# Minibinder variants against an Actinomycetes SIS domain protein

Carboxylates and exposed backbone groups are well solvated, and a binder that covers them has to make up for the water it displaces. This site on an SIS domain-containing protein from Actinomycetes posed that problem, with aspartates and glutamates scattered around a modest nonpolar patch.

Target sequence: MIDDLTALISQVIDDNHDALDSSAEAIAASGRDGGLIYAAGAGHSLAAVMETFFRAGGLAFVRPLWNDRILPLAGARASTAAEREVGLGAGIAQQAPITDADTVLIFSNSGVNPYPVEIAEHAREQGATVIAMTSVAASATAPKRADHRLFEVADIVLDTAVPAGDVTWPPEAPVTAPASTLLTASLWAAILRRIDTIAPDAPRWKSANVAGTDDLNAALVERFGPRIPEL

Starting minibinder, 81 residues: PSSSSSGELPPEELEKLLKEGDKALRKLLKKARKLVREGKAKGISDSKIERKAMKIYYRIQQKFPFLRESFLKALAEMIAA

Folding the sequences together gives this model.
């Protein structure tokens, strides 16, 4: 039982030490080989996608896989129905030119809906390295909604270890304080720190609020914009 | 049943896991040697060979994370040969 959010984050990072090393190496290898990182999630997992995309200190070669059907801000109930729709995830992934030089990073705590699983399956068929941030225990006990669970398809699993339902507080009978977004952002930061060590020249966004950075970011937009439509 | 905290294994289960890991490593290395040999014969780049070989390890990493360093060292030697 963890009743301290800081301790929860530390434990999850420590428990994923080897998988974090592997994730950073796969992402760095994609960067060296001219590949992209495709980031995907539905519903509130789009917060994790947003954290990977176009922000100071983030990698410049991240391309989100999304559309407004899985965005709760564009229709919360419709987005829940959409992530359960067979074919939507596969269709979105097929519209991107995923290759074996790419890494595909998928956020889904339950990992049981068709949307994330279909993206993972397509990416794997294209030979990309598939990294999932998911709760293995919660996923294993949840009702299946696809032929496979996300953790069964992914090449690398970063286990968030949050209980089914995502809530953590109070520890004896949790009803609030969902943790999955907090943990996925923390795991992503842990990957970025590792990449700084193994690929210190990886292209990164600069803060627009620091003088002299606009030209640097503009160069990155020119470099990656042809392959990342959301730029 | 025995209690555990923070996901740590009792000593007897840890020893069993390590023995299973040794067998898994031998199987991984056999697969990796075949993949490297075939990839070099086809003229596939060392980087692409490495990515393909690493995916074999990734599939078992969740159960056997402690094999990573050994597999990486052996794979690097296979590719360099």
């Amino acid at each position: 039982m963890i009743d301290d959010l800081t301790a929860l984050i530390s434990q999850v990072i420590d428990d994923n030490h080897d998988a974090l090393d592997s994730s950073a190496e796969a992402i760095a290898a994609s960067g060296r080989d001219g590949g992209l990182i495709y980031a995907a999630g539905a519903g509130h997992s789009l917060a994790a996608v947003m954290e990977t995309f176009f922000r100071a200190g983030g990698l410049a070669f991240v391309r989100p896989l999304w559309n407004d059907r899985i965005l709760p801000l564009a229709g919360a109930r419709a987005s829940t129905a959409a992530e359960r729709e067979v074919g939507l995830g596969a269709g979105i992934a097929q519209q991107a030119p995923i290759t074996d030089a790419d890494t595909v990073l998928i956020f889904s705590n339950s990992g049981v809906n068709p949307y994330p699983v279909e993206i993972a399956e397509h990416a794997r068929e294209q030979g990309a390295t598939v990294i999932a941030m998911t709760s293995v225990a919660a996923s294993a006990t949840a009702p299946k909604r696809a032929d496979h669970r996300l953790f069964e398809v992914a090449d690398i699993v970063l286990d968030t270890a949050v209980p089914a339902g995502d809530v953590t507080w109070p520890p004896e009978a949790p009803v609030t304080a969902p943790a999955s977004t907090l943990l996925t952002a923390s795991l992503w930061a842990a990957i970025l720190r590792r990449i700084d060590t193994i690929a210190p020249d990886a292209p990164r966004w600069k803060s627009a609020n620091v003088a002299g950075t606009d030209d640097l970011n503009a160069a990155l937009v020119e470099r990656f914009g042809p392959r990342i439509p959301e730029l | 049943p025995s209690s555990s905290s923070s996901g740590e294994l009792p000593p007897e289960e840890l020893e069993k896991l390590l023995k299973e890991g040794d067998k898994a490593l031998r199987k991984l290395l056999k697969k990796a040697r075949k993949l490297v040999r075939e990839g070099k014969a086809k003229g596939i780049s060392d980087s692409k060979i490495e990515r393909k070989a690493m995916k074999i390890y990734y599939r078992i990493q969740q159960k056997f994370p402690f094999l990573r360093e050994s597999f990486l060292k052996a794979l690097a030697e296979m590719i360099a040969a």

All structures and binding effects here were computed, and would need experiments to confirm them. Each design applied one or more swaps to the running best, initially the starting binder, and only swaps described as kept were carried forward.

1. Arg68Trp replaced an arginine in the binder's helix 3 that formed a salt bridge with target Glu25. Due to this swap, the predicted interaction was undermined. The binder could not be placed reliably, but a neutral indole cannot form the salt bridge, which probably contributed.

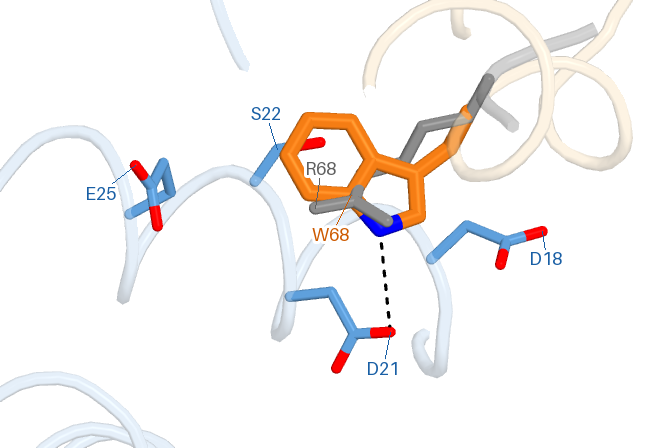
Arg68Trp near target Asp18, Asp21, Ser22 and Glu25, with the old side chain gray, the new one orange and target residues blue. Dashes in these pictures mark polar contacts in a single prediction; the text counts only contacts that most of the models share.

2. Lys55Phe changed a helix 2 lysine that hydrogen-bonded to the backbone of target Gly127 and Ala128 and lay against Asp155. The variant's predicted affinity was far lower than that of the running best. No dependable binding geometry emerged. Phenylalanine has no side-chain donor, so it may have left that backbone without a partner.

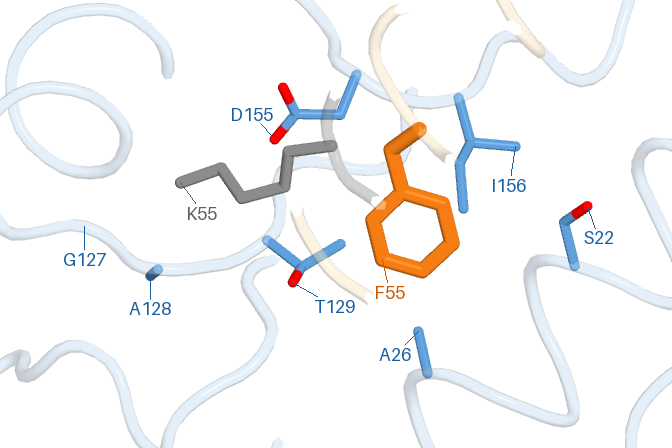
Lys55Phe with target residues including Gly127, Ala128, Thr129 and Asp155.

3. Lys55His altered the same lysine, while Pro65Tyr replaced a helix 3 proline resting on target Asp18. Carrying both, the binder was expected to attach less firmly. Its position on the target was uncertain, and this design alone could not apportion the loss between the swaps.

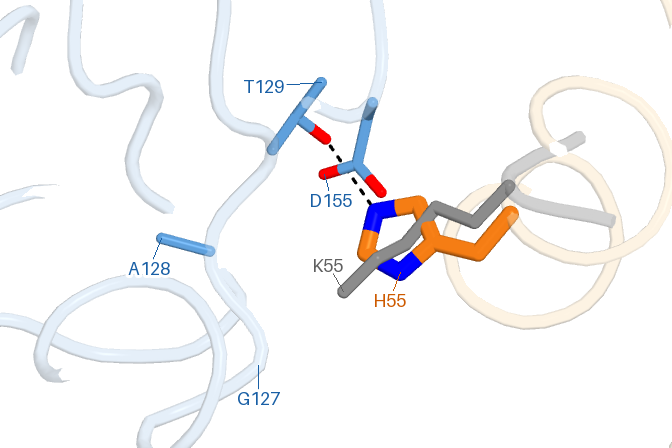
Lys55His beside target Gly127, Ala128, Thr129 and Asp155.

4. Lys48His replaced a helix 2 lysine salt-bridged to target Asp100. The swap left the predicted interaction essentially undisturbed, and the running best stayed as it was. His48 lay against Asp100 and hydrogen-bonded to it, plausibly standing in for the charge pair. Elsewhere, binder Gln61 lost its bond to the backbone of target Asp18.

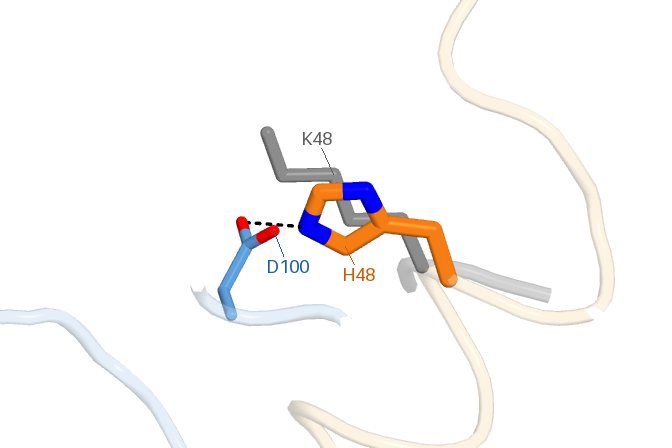
Lys48His beside target Asp100.

5. Lys55His, now alone, replaced the lysine bonded to the backbone of target Gly127 and Ala128. Computed affinity was lower than for the running best. The modelled complex was too uncertain to interpret, though histidine may be too short and too weakly charged to take over from lysine.

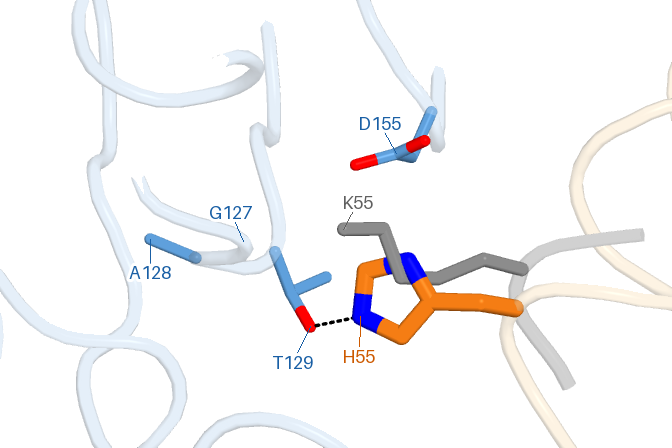
Lys55His with target Gly127, Ala128, Thr129 and Asp155.

6. Gln61Glu and Arg68Lys came together. In helix 2, Gln61 had hydrogen-bonded to target Ser22 and the Asp18 backbone, while binder Arg68 had paired with target Glu25. Carrying these swaps, the binder was predicted to attach more firmly, and both were kept. Glu61 retained the Ser22 bond and rested against Asp18, and Lys68 held the Glu25 bridge while also bonding to Ser22. Binder Tyr58 gained contact with target Ala26, and binder Arg59 a salt bridge to target Asp155. Helix 2 may have seated better, but neither swap could be credited alone.

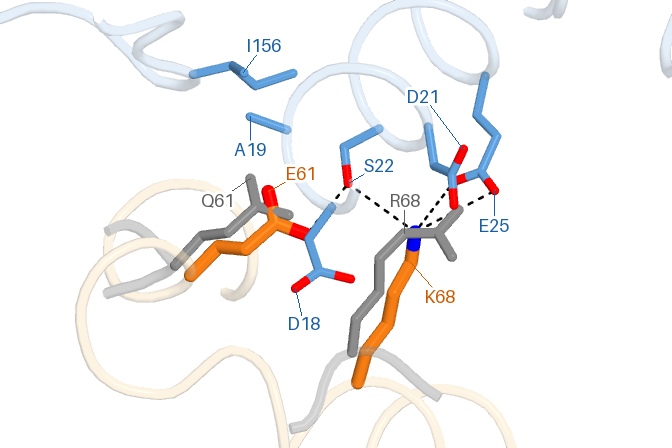
Gln61Glu and Arg68Lys with target residues including Asp18, Ser22 and Glu25.

7. Arg51Trp and Lys52His changed neighbours in helix 2. Arg51 had lain against target Asp33, forming a salt bridge, and bonded to the backbone of target Asp100, a residue that Lys52 only grazed. Due to these swaps, the modelled interaction was severely undermined. No trustworthy placement resulted. Loss of the arginine's richer contacts was the likelier cause, although neither swap was tested separately.

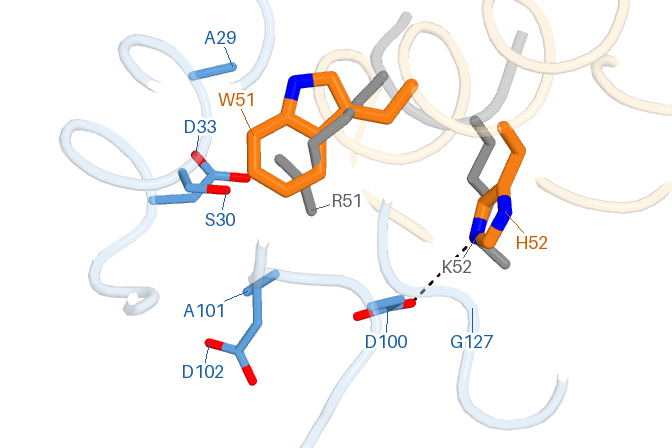
Arg51Trp and Lys52His with target residues including Ala29, Asp33, Asp100 and Ala101.

8. Ser6Leu changed a residue in the binder's N-terminal loop that had no lasting contact with the target. The variant's predicted affinity was higher than that of the running best, and the swap was kept. Leu6 found no stable partner either, but binder Ser3 gained a hydrogen bond to target Asp18. The effect may have been indirect, through the loop's conformation.

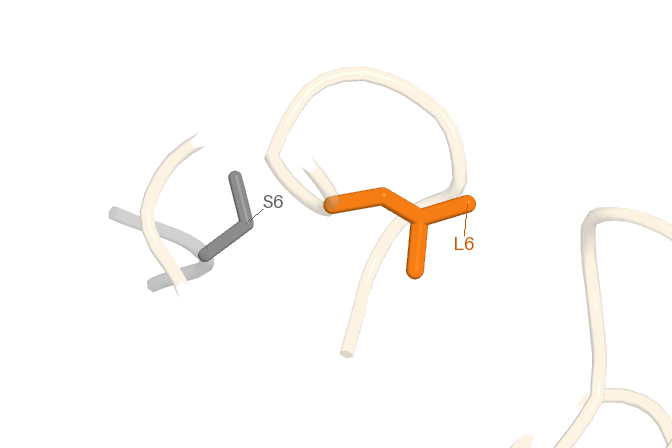
Ser6Leu, with the old binder laid onto the new pose and no target residue near enough to draw.

9. Glu61Asn replaced the glutamate that touched target Asp18 and hydrogen-bonded to Ser22. Carrying asparagine, the binder was expected to attach far less firmly. Its contacts could not be assigned with confidence. Since glutamine and glutamate had both reached Ser22, the shorter side chain may have fallen short.

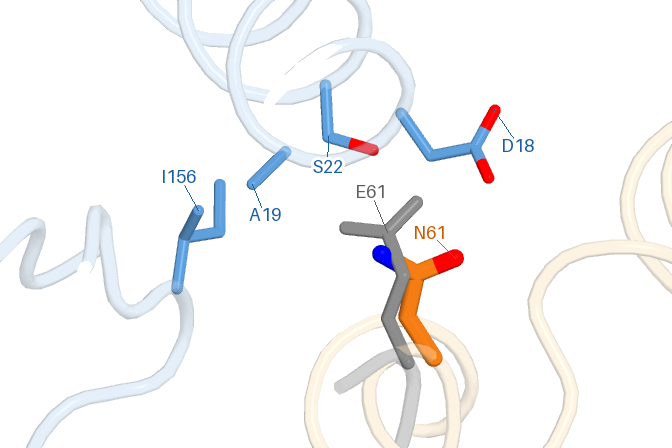
Glu61Asn near target Asp18, Ala19, Ser22 and Ile156.

10. Arg59His replaced a helix 2 arginine that bridged to target Asp155 and bonded to the backbone of Glu152, Val153 and Ala154, close to the like charge of target Arg124. Due to this swap, the computed interaction was weakened. His59 made only a hydrogen bond to Asp155, while binder Lys55 gained a bond to the target's Ala128 backbone and lost contact with Thr129. Arginine's reach and charge apparently outweighed any repulsion from Arg124.

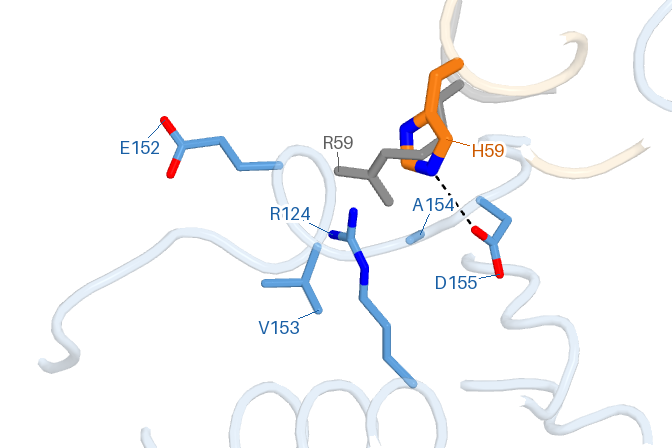
Arg59His with target Arg124 and Glu152 through Asp155.

11. Lys55Ser shortened the residue that now bonded to the backbone of target Gly127 and lay across Thr129 and Asp155. Predicted affinity fell far below that of the running best. Ser55 scarcely reached Thr129 and Asp155, and the backbone bond was gone, suggesting that polarity without length was insufficient.

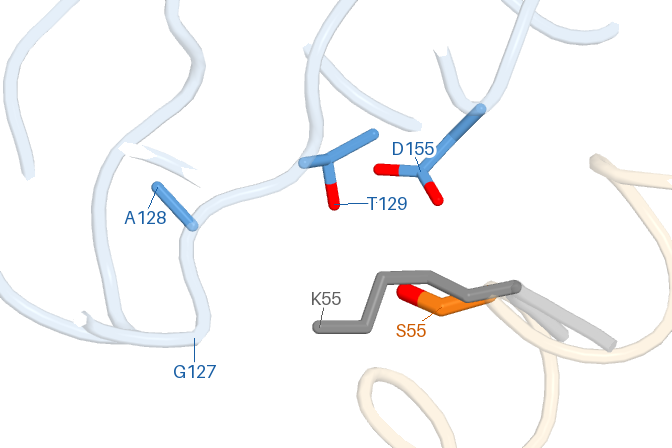
Lys55Ser near target Gly127, Ala128, Thr129 and Asp155.

12. Pro65Tyr, this time alone, replaced the proline resting on target Asp18. With tyrosine there, the binder was predicted to hold on much less firmly. Tyr65 still touched Asp18, and binder Lys55 gained a bond to the target's Ala128 backbone. However, binder Ser3 lost its bond to Asp18, and binder Glu61 lost both Asp18 and target Ser22. The larger ring probably displaced these neighbouring contacts.

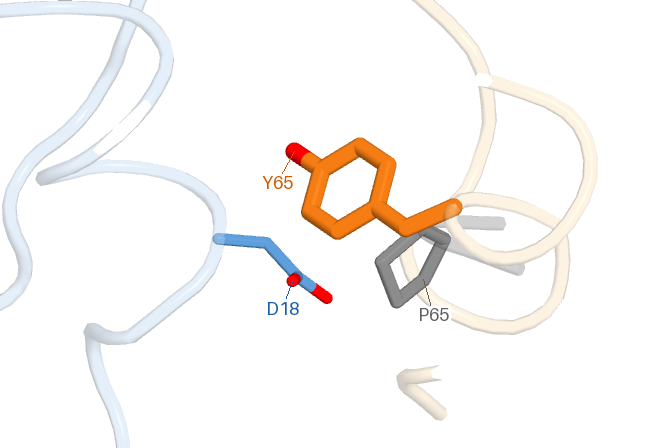
Pro65Tyr beside target Asp18.

13. Ser5Lys changed a serine in the N-terminal loop that lacked a consistent target partner. Due to this swap, the predicted interaction was reinforced, and the lysine was kept. Lys5 formed a salt bridge with target Asp15, likely because a long, cationic side chain could reach a carboxylate that serine could not.

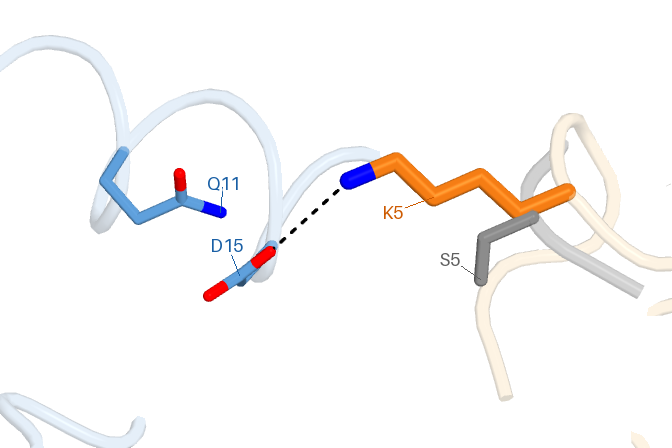
Ser5Lys near target Gln11 and Asp15.

14. Leu72Lys replaced a helix 3 leucine that made no persistent contact with the target. The variant's computed affinity exceeded that of the running best, so the swap was kept. Lys72 formed a salt bridge with target Glu25. Lying a helical turn from binder Lys68, it presumably added attraction to the same carboxylate.

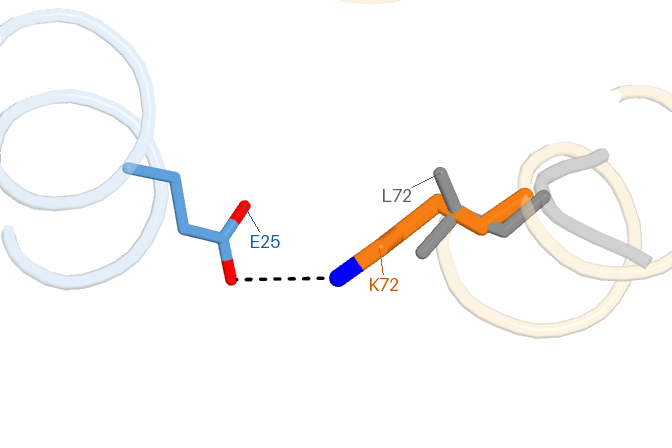
Leu72Lys beside target Glu25.

15. Glu61Lys reversed the charge of the residue touching target Asp18 and bonded to Ser22. Carrying it, the binder was expected to attach far less firmly. Lys61 instead bonded to the backbone of target Glu152 and Ala154 and lay against Val157. Binder Lys52 gained a bridge to target Asp100, but binder Ser3, Lys48 and Lys55 lost contacts with target Asp18, Asp100 and Asp155, respectively. The lysine's change of partners may have disturbed the wider fit.

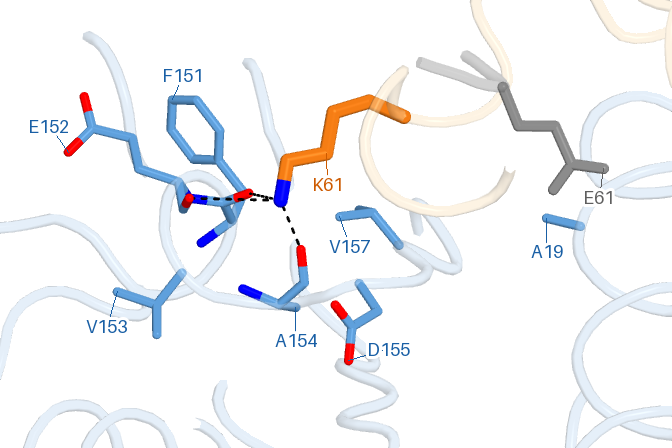
Glu61Lys with target residues including Glu152, Ala154 and Val157.

16. Lys5Ala and Lys72Phe replaced the lysines paired with target Asp15 and Glu25, respectively. Due to these swaps, the modelled interaction was greatly undermined. Ala5 had no regular partner, Phe72 only brushed Glu25, and binder Tyr58 lost contact with target Ala26. This was consistent with the salt bridges mattering, without separating their shares.

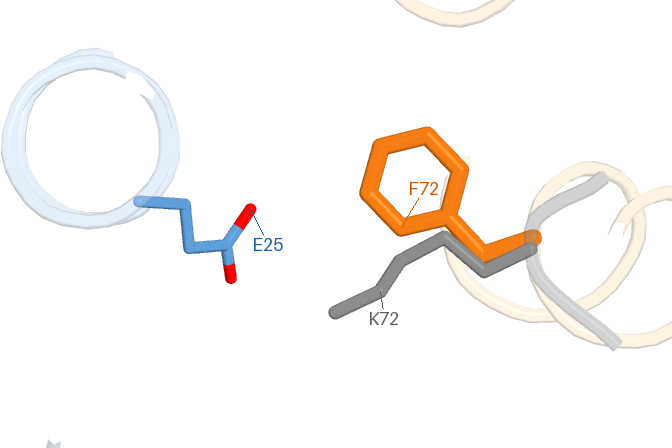
Lys72Phe beside target Glu25.

17. Lys55Glu put an acid in place of the lysine that bonded to the target's Gly127 backbone and rested on Thr129 and Asp155. Predicted affinity was far lower than for the running best. The binding geometry remained unresolved, but a carboxylate cannot donate to backbone carbonyls and would probably be repelled by Asp155.

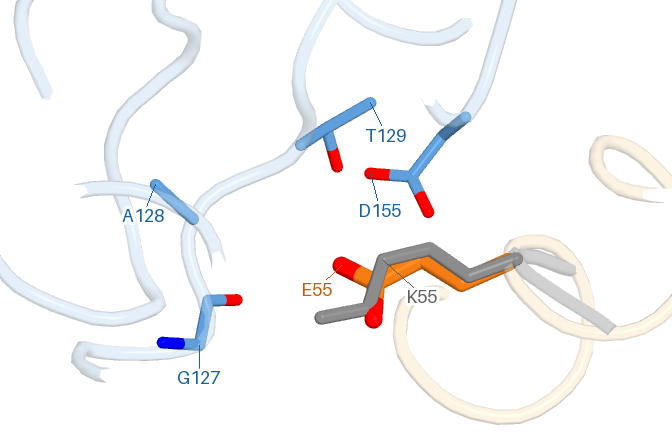
Lys55Glu, laid onto the earlier design's pose, with target Gly127, Ala128, Thr129 and Asp155.

18. Ile44Trp enlarged a binder loop residue that had no sustained contact with the target. Carrying tryptophan, the binder was predicted to attach more firmly, and the swap was kept. Trp44 did not engage the target steadily either. Binder Lys52 gained a salt bridge to target Asp100, while binder Lys48 lost its close packing there. These contacts did not explain how the tryptophan helped.

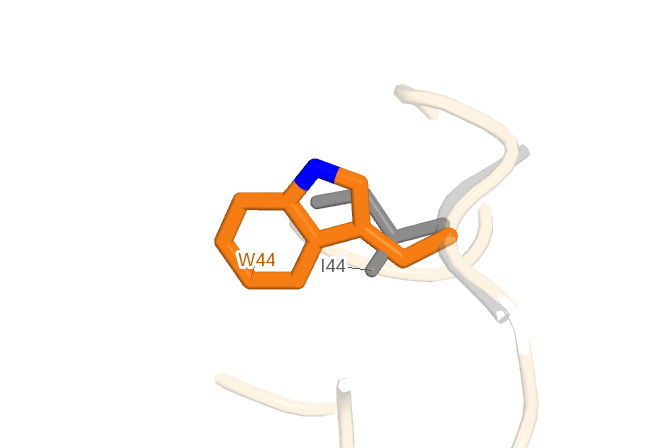
Ile44Trp, with no target residue near enough to draw.

Design 18 was the best overall, with a confidently modelled interface and far better predicted binding than the start. It carried Ser5Lys, Ser6Leu, Ile44Trp, Gln61Glu, Arg68Lys and Leu72Lys.

Final sequence: PSSSKLGELPPEELEKLLKEGDKALRKLLKKARKLVREGKAKGWSDSKIERKAMKIYYRIEQKFPFLKESFKKALAEMIAA

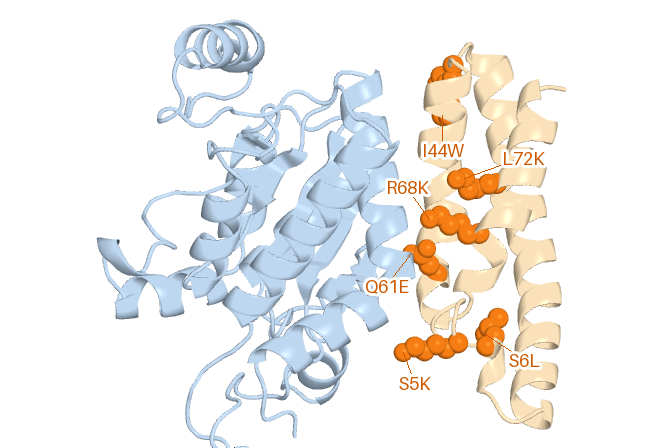
The whole final complex, with the target pale blue, the binder pale orange and side chains that differ from the start as orange spheres.

The predictions favored long, cationic side chains aimed at particular target acids: binder Lys5 at Asp15, Lys68 and Lys72 at Glu25, Arg51 at Asp33 and Asp100, and Arg59 at Asp155. Binder Lys48 and Lys52 also paired with target Asp100, although histidine served about as well at 48. At binder position 55, lysine reached the backbone of target Gly127 and Ala128 and outperformed every alternative tried. Binder Tyr58 covered the patch around target Ala26, Thr129 and Ile156, but was never varied.

Near target Asp18 and Ser22, the predictions favored a hydrogen-bond acceptor of glutamate's length at binder position 61 and a compact proline at 65. They also favored Leu6 and Trp44 in the binder's loops, apparently for indirect reasons. They argued against aromatic, short or acidic replacements for Lys55, rings in place of the basic residues at 59 and 68 or at 51 and 52 together, and tyrosine at 65. Asparagine and lysine both fared badly at 61, so even on this acidic surface, added positive charge was predicted to help only where it fitted the surrounding contacts.